User: How can a minibinder cover a site where exposed aromatic rings lie among charged side chains? The target is a bacterial glutathione S-transferase-related transmembrane protein.

Target: MADKPRAFNQTFRLTRLFHVPREQLFAAWTNPQALMRWFSPSSDYSTPSAEVDLRVGGRYRIEMKAADGSLYTARGLYREIRPPERLVFTWAWEGSRCGGRGLTEFYDTLVTLEFQTVPGGTELTLLHERFPTAEERDRHRTGWTGCLDRLAQVLGEQA

Starting binder: SDELTPEEEEMLDRNAEEFPPEEFFEVFTRELAAMVEEAAGEGDEARAEFLRKLLAGVEEKRERFASASPEEQRKIFRQAMKDVYVKIIRQ

The two are predicted to dock like this:
Amino acid sequence: MADKPRAFNQTFRLTRLFHVPREQLFAAWTNPQALMRWFSPSSDYSTPSAEVDLRVGGRYRIEMKAADGSLYTARGLYREIRPPERLVFTWAWEGSRCGGRGLTEFYDTLVTLEFQTVPGGTELTLLHERFPTAEERDRHRTGWTGCLDRLAQVLGEQA
Amino acid sequence: SDELTPEEEEMLDRNAEEFPPEEFFEVFTRELAAMVEEAAGEGDEARAEFLRKLLAGVEEKRERFASASPEEQRKIFRQAMKDVYVKIIRQ
């Protein structure tokens, strides 16, 4: 349509190398106890609970706690599960954030993970899409970058 | 096209039940207006005009919502959520 400009669906992609086999990295994303050890955007957060029903249509919920005690809960549904190479799930926040509601509380976003064996370990590609604004996308990119940094730390400690 | 998948319909139904409509209208009129200003400031008039039309539609639904019966309010709210989803989120 001539009156529809470029797409508004905001998207980002992160690519990271982890020095573990795909099976171990996939398990870190799908095991609730593993998620509780690493799934936080920074060292100022903890992850007091994680629930995973690992089947297509199954639900997950991950509760993160900031240093000031504020709680942030991400939840979604698994759309595709192809161990050890691919995981697709929806992503949204429960309730209000920071005293107001963000756009991602009203609609699901979509996360696609691909796990590729490469020299030196596994290359993870994280694609997160369907953000209504660049601001929401950029905040999530920052949060995911912190999460993946922590994942690398946790996996390095277990090596 | 505009036809939603069963999963998208389920999401809209769930979220329309879960969230108060007044918060949706407040957030999206604010955010769409900001997006219009950003697009116009960048000189992207096609994007700005597209967003103005969407904003006007959401504002019209907000006005209708205020005077509607509870049953009609749910329909209006769900349609507003669908319009924003189809035009901005889905692609």

Reply: It has to shield the rings from water without burying unpaired charges. All structures and outcomes here are computed, not measured.

User: What does E7A/F50A do?

Reply: It comes out behind the start in the prediction. The binder loses a charge in helix 1 and a ring in helix 3, but neither design is placed reliably enough to explain why.

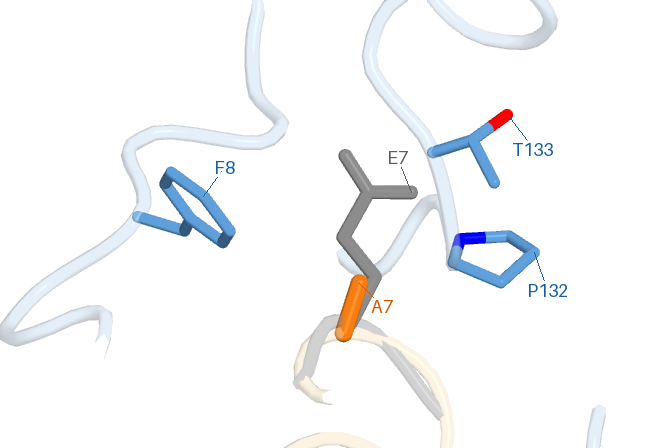
E7A near target Phe8, Pro132 and Thr133, with the old binder overlaid on the new pose (old side chain gray, new orange, target blue). These views use one predicted model apiece and draw its polar contacts as dashes; only those that persist from model to model count as bonds in the text.

User: And R30N?

Reply: The predicted effect is neutral. The new asparagine, in helix 2, finds no lasting target partner.

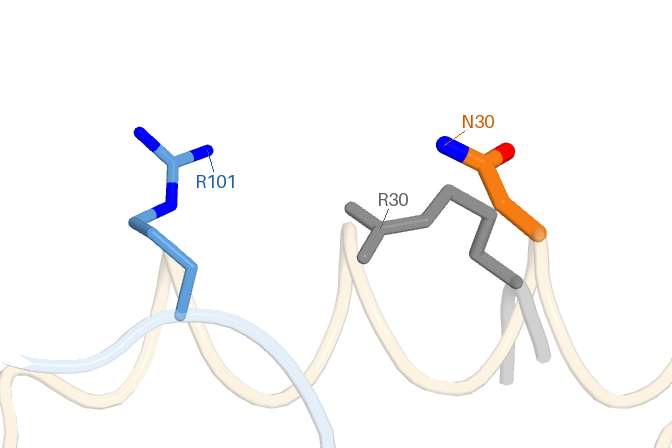
R30N beside target Arg101.

User: What about R47F/Q91T?

Reply: It roughly ties with the start by the score. Binder Phe47, in helix 3, lies against target Pro5, Arg6 and Phe8, and terminal Thr91 grazes target Asn9, without evident benefit.

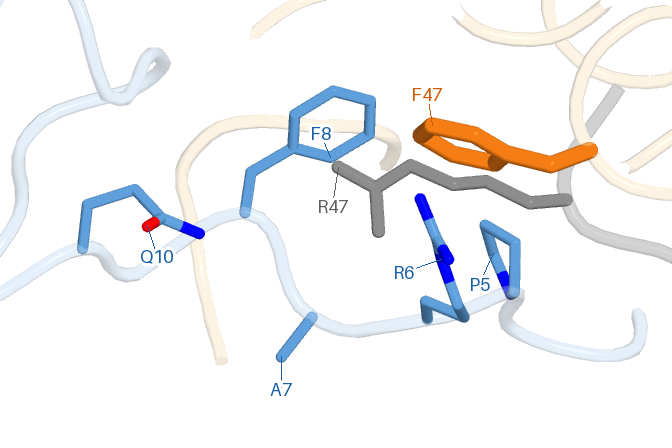
R47F with target Pro5, Arg6 and Phe8.

User: E23Y/R47W?

Reply: It is about as likely to bind as the start, by the model. Adding aromatics to helices 2 and 3 leaves the binder's placement uncertain.

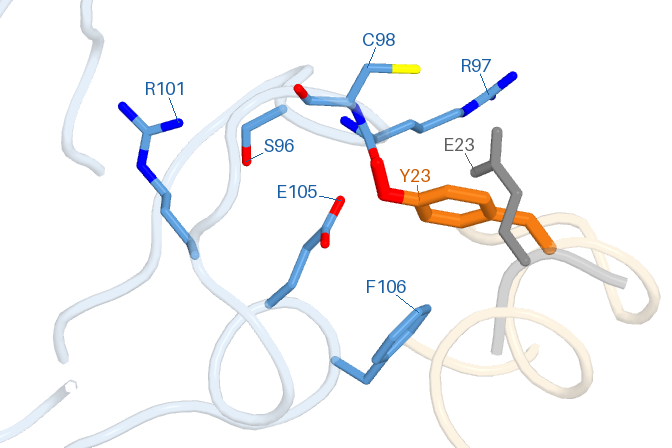
E23Y near target Arg97, Glu105 and Phe106.

User: How does E18V/R47K fare?

Reply: It comes out level in the prediction. Removing a loop acid while keeping the positive charge in helix 3 yields no dependable pose.

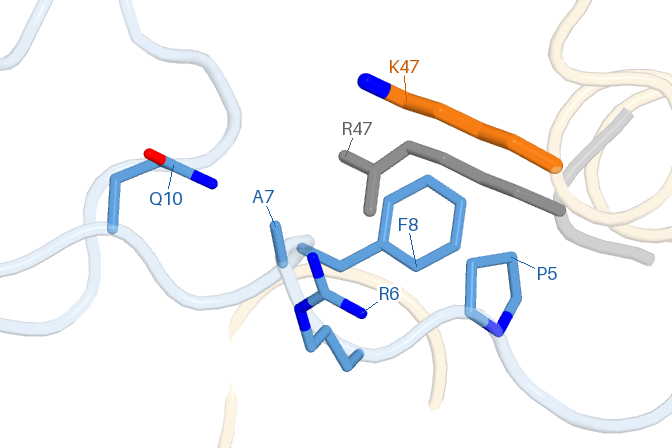
R47K near target Pro5, Arg6 and Phe8.

User: And E7Q/E42S?

Reply: The predicted effect is negligible, so the start remains the current lead. With an acid neutralized in each of helices 1 and 2, the pose stays unresolved.

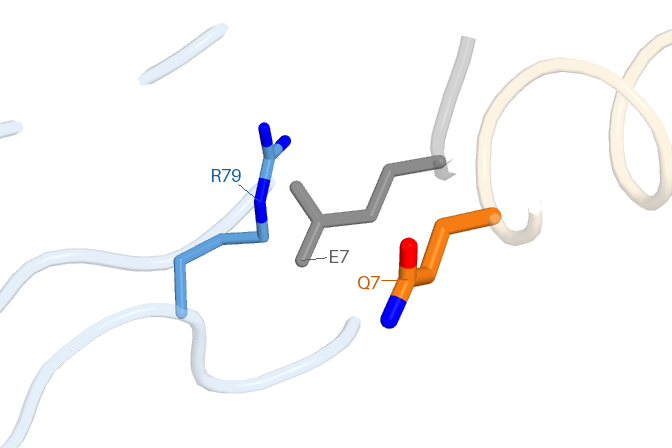
E7Q beside target Arg79.

User: What happens with E23T/I89F?

Reply: This variant is more likely to bind, by the model, and becomes the current lead. Binder Phe89, in helix 4, rests against target Leu103, Tyr107 and Pro132, while Thr23, in helix 2, only brushes target Phe106. The broader ring plausibly anchors the binder on that nonpolar patch, though neither edit is tested alone.

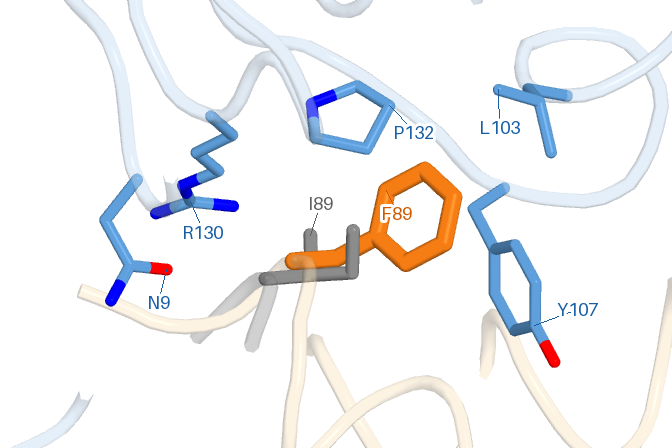
I89F among target Leu103, Tyr107 and Pro132.

User: S1K/M81W?

Reply: It is far inferior by the score. Binder Ser1 has no lasting contact, but Met81, in helix 4, meets target Tyr107 through packing and a backbone hydrogen bond. The variant has no reliable pose, perhaps because rigid tryptophan cannot fit where flexible methionine does.

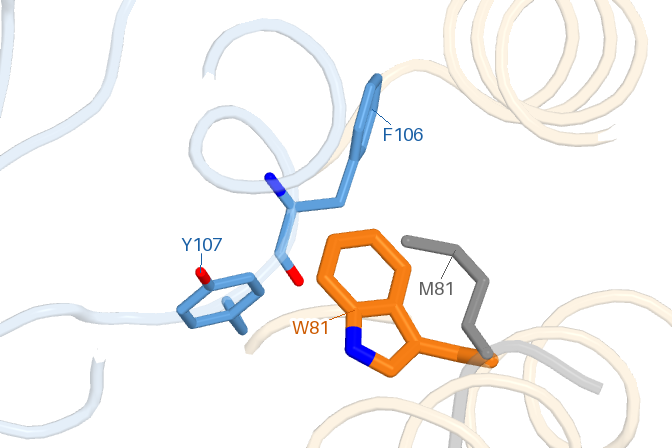
M81W with target Phe106 and Tyr107.

User: What about M35T/F89L?

Reply: The predicted effect is negative. In the current lead, Met35 in helix 2 covers target Phe8 and Thr133, and Phe89 covers its nonpolar patch. Shrinking both probably buries less surface, and the pose becomes uncertain.

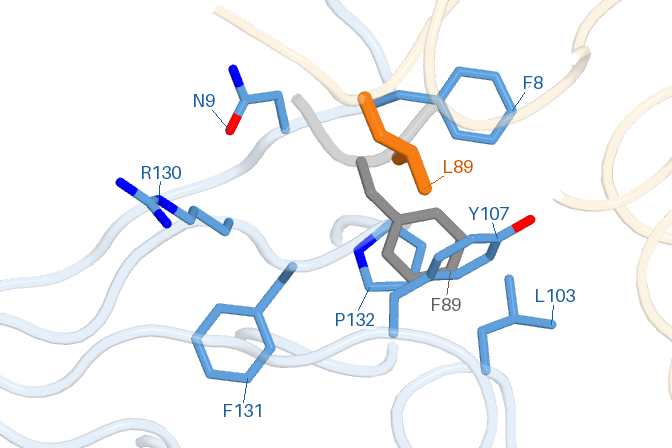
F89L near target Leu103, Tyr107 and Pro132.

User: And M11R/F89V?

Reply: It falls far behind in the prediction, with no trustworthy pose. Binder Met11, in helix 1, lies against target Tyr107 and Asp108. Arginine may be costly to bury there, and valine may be too short to replace the Phe89 ring.

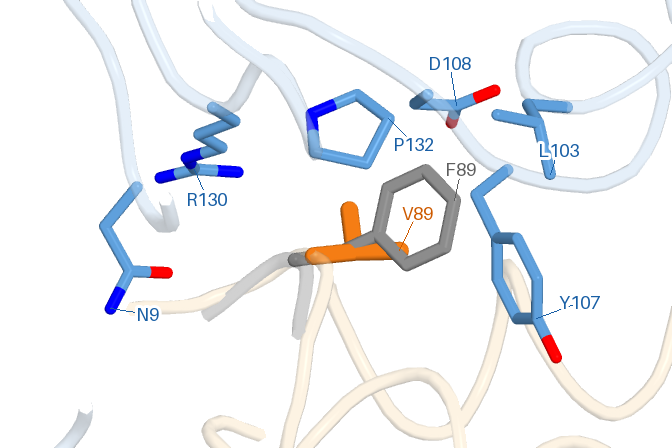
F89V overlaid on the earlier pose, near target Leu103, Tyr107 and Pro132.

User: How does F19P/L51G do?

Reply: It is superior by the score and becomes the current lead. In the binder's loop, Pro19 keeps phenylalanine's contact with target Phe106, while Gly51 in helix 3 gives up leucine's contact with target Phe8. Binder Asn15 gains packing on target Phe106 and a hydrogen bond to Asp108, although some contacts elsewhere lapse, and binder Phe89 trades target Leu103 for Asn9. Proline may stiffen the loop usefully, but the edits cannot be separated.

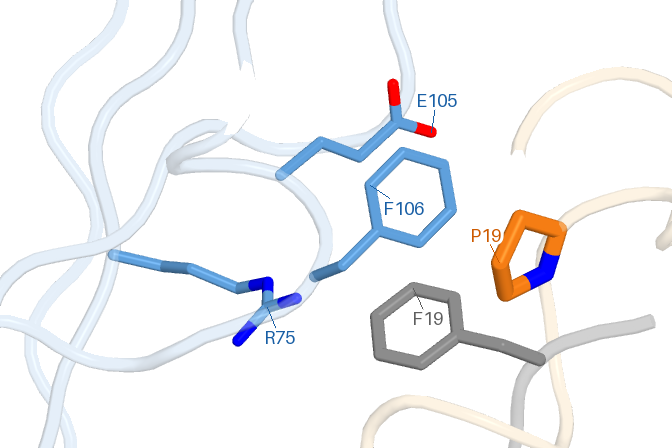
F19P with target Arg75, Glu105 and Phe106.

User: F24L/F50M?

Reply: By the model, binding is about equally likely, so the current lead stays. The pose differs: Leu24 in helix 2 keeps phenylalanine's contact with target Phe106 and adds Val56 and Arg79, while Met50 loses the old ring's contacts with target Lys4, Pro5 and Phe8. Gains and losses may cancel.

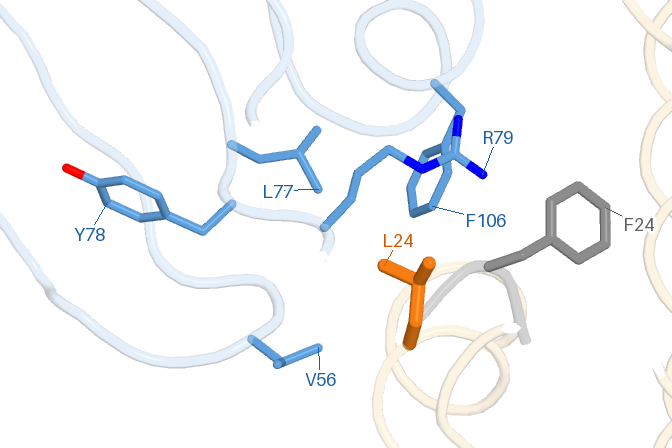
F24L near target Val56, Arg79 and Phe106, with the old binder overlaid on the new pose.

User: What does R30Y do?

Reply: The predicted effect is strongly negative. Binder Arg30 only grazes target Arg101, and tyrosine finds no stable partner. The pose shifts, parting binder Arg47 from target Pro5 and binder Phe89 from target Pro132. Local contacts hardly explain so large a drop, and R30N is neutral in the starting design.

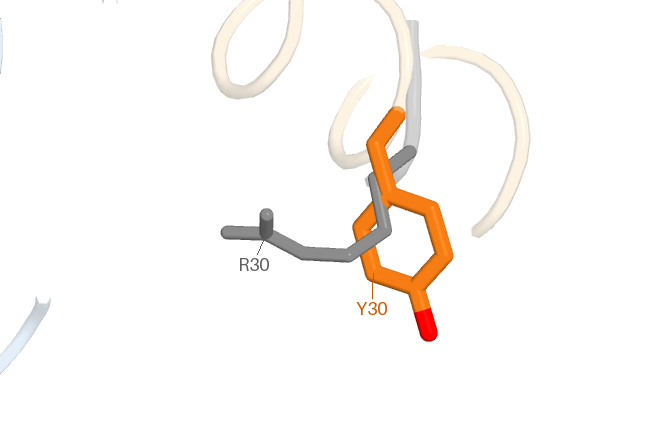
R30Y, with the old binder overlaid on the new pose and no target residue near enough to draw.

User: And F28A?

Reply: It comes out far ahead in the prediction and becomes the current lead. Binder Phe28, in helix 2, presses on target Leu103, Phe106 and Tyr107, whereas alanine just reaches Leu103. Binder Arg30 gains a hydrogen bond to the backbone of target Gly99, while Arg47 leaves target Pro5. The ring probably crowds the interface, so a side chain with many contacts can still be a poor fit.

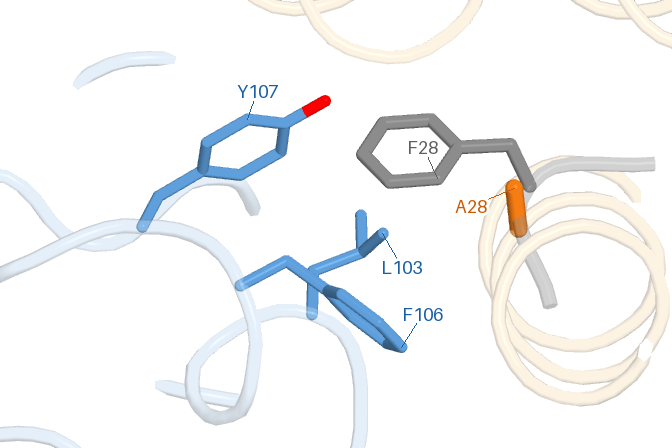
F28A facing target Leu103, Phe106 and Tyr107.

User: What about E18I?

Reply: It is less likely to bind, by the model. Glu18, in the binder's loop, has no lasting contact, and isoleucine merely skims target Glu94 and Gly95. Some packing appears elsewhere, but binder Glu31 loses its salt bridge to target Arg139. That loss, or leaving a greasy side chain exposed, may be the cost.

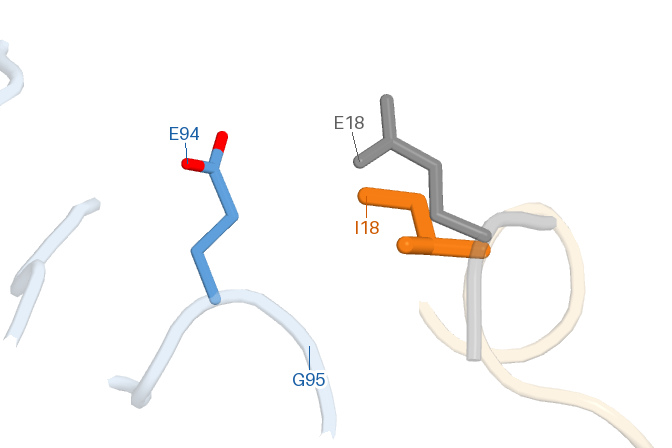
E18I beside target Glu94 and Gly95.

User: L12E/R14K?

Reply: By the score, it is greatly inferior. In helix 1, Leu12 packs against target Tyr107, and Arg14 forms a salt bridge with target Asp108 despite the nearby positive Arg75. Neither replacement holds a contact, and the pose changes. Glutamate likely suits the aromatic surface poorly, and lysine may not reproduce arginine's pairing geometry.

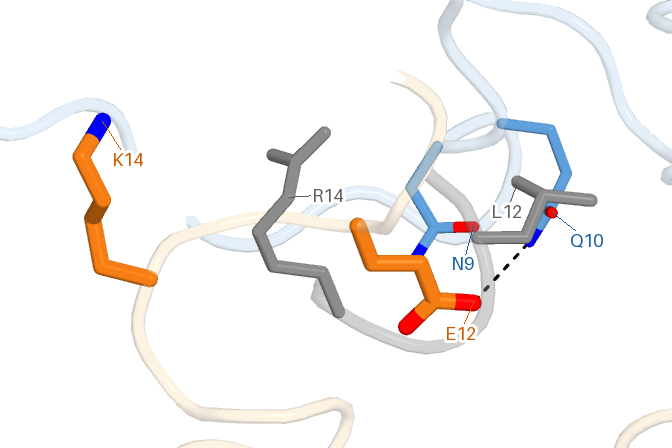
L12E/R14K near target Asn9 and Gln10, with the old binder overlaid on the new pose.

User: And N15D?

Reply: This variant is much less likely to bind, by the model. Binder Asn15, in helix 1, hydrogen-bonds to target Arg75, Asp108 and the Phe106 backbone. Aspartate has nearly the same shape, but its side chain cannot donate hydrogen bonds and would repel Asp108, which probably explains why no reliable pose remains.

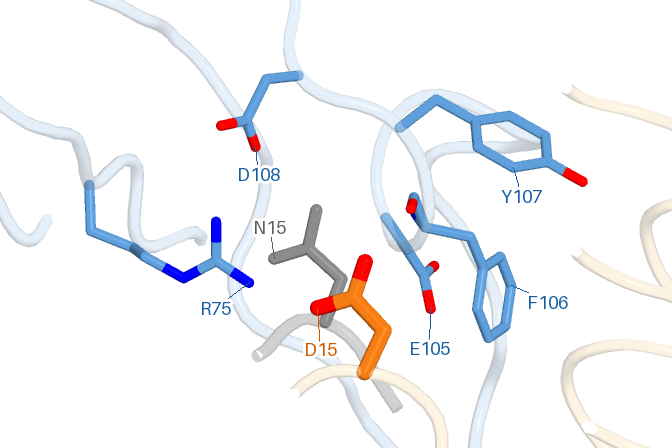
N15D overlaid on the earlier pose, near target Arg75, Phe106 and Asp108.

User: Which design is best overall?

Reply: The one carrying F19P/E23T/F28A/L51G/I89F, which is far ahead of the start in the prediction and has a confidently modelled interface.

Its sequence: SDELTPEEEEMLDRNAEEPPPETFFEVATRELAAMVEEAAGEGDEARAEFGRKLLAGVEEKRERFASASPEEQRKIFRQAMKDVYVKIFRQ

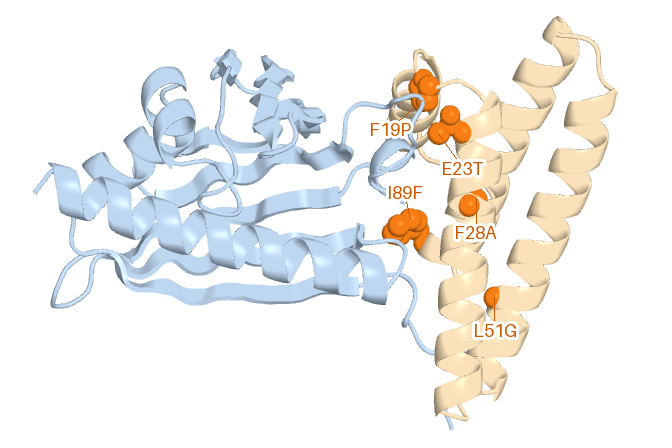
The final complex, with the target pale blue, the binder pale orange and side chains that differ from the start as orange spheres.

User: What does this target want from a binder?

Reply: The predictions favor nonpolar cover for target Phe106 and Tyr107, supplied by binder Met11, Leu12, Pro19, Phe24, Val27, Met81, Val84 and Tyr85, with a small side chain at position 28. Binder Met35, Arg47, Phe50 and Ile88 surround target Phe8, and an aromatic ring at binder position 89 appears preferred against target Asn9, Arg130 and Pro132.

They also favor matched polar partners: an amide at binder position 15 that both donates and accepts hydrogen bonds, Arg30 reaching the target backbone, and salt bridges from binder Glu7, Arg14 and Glu31 to target Arg79, Asp108 and Arg139, respectively.

Single edits argue against Asp15, Ile18, Phe28 and Tyr30 in the binder. Paired edits suggest, less firmly, avoiding charge at positions 11 and 12, tryptophan at 81 and smaller aliphatic side chains at 89.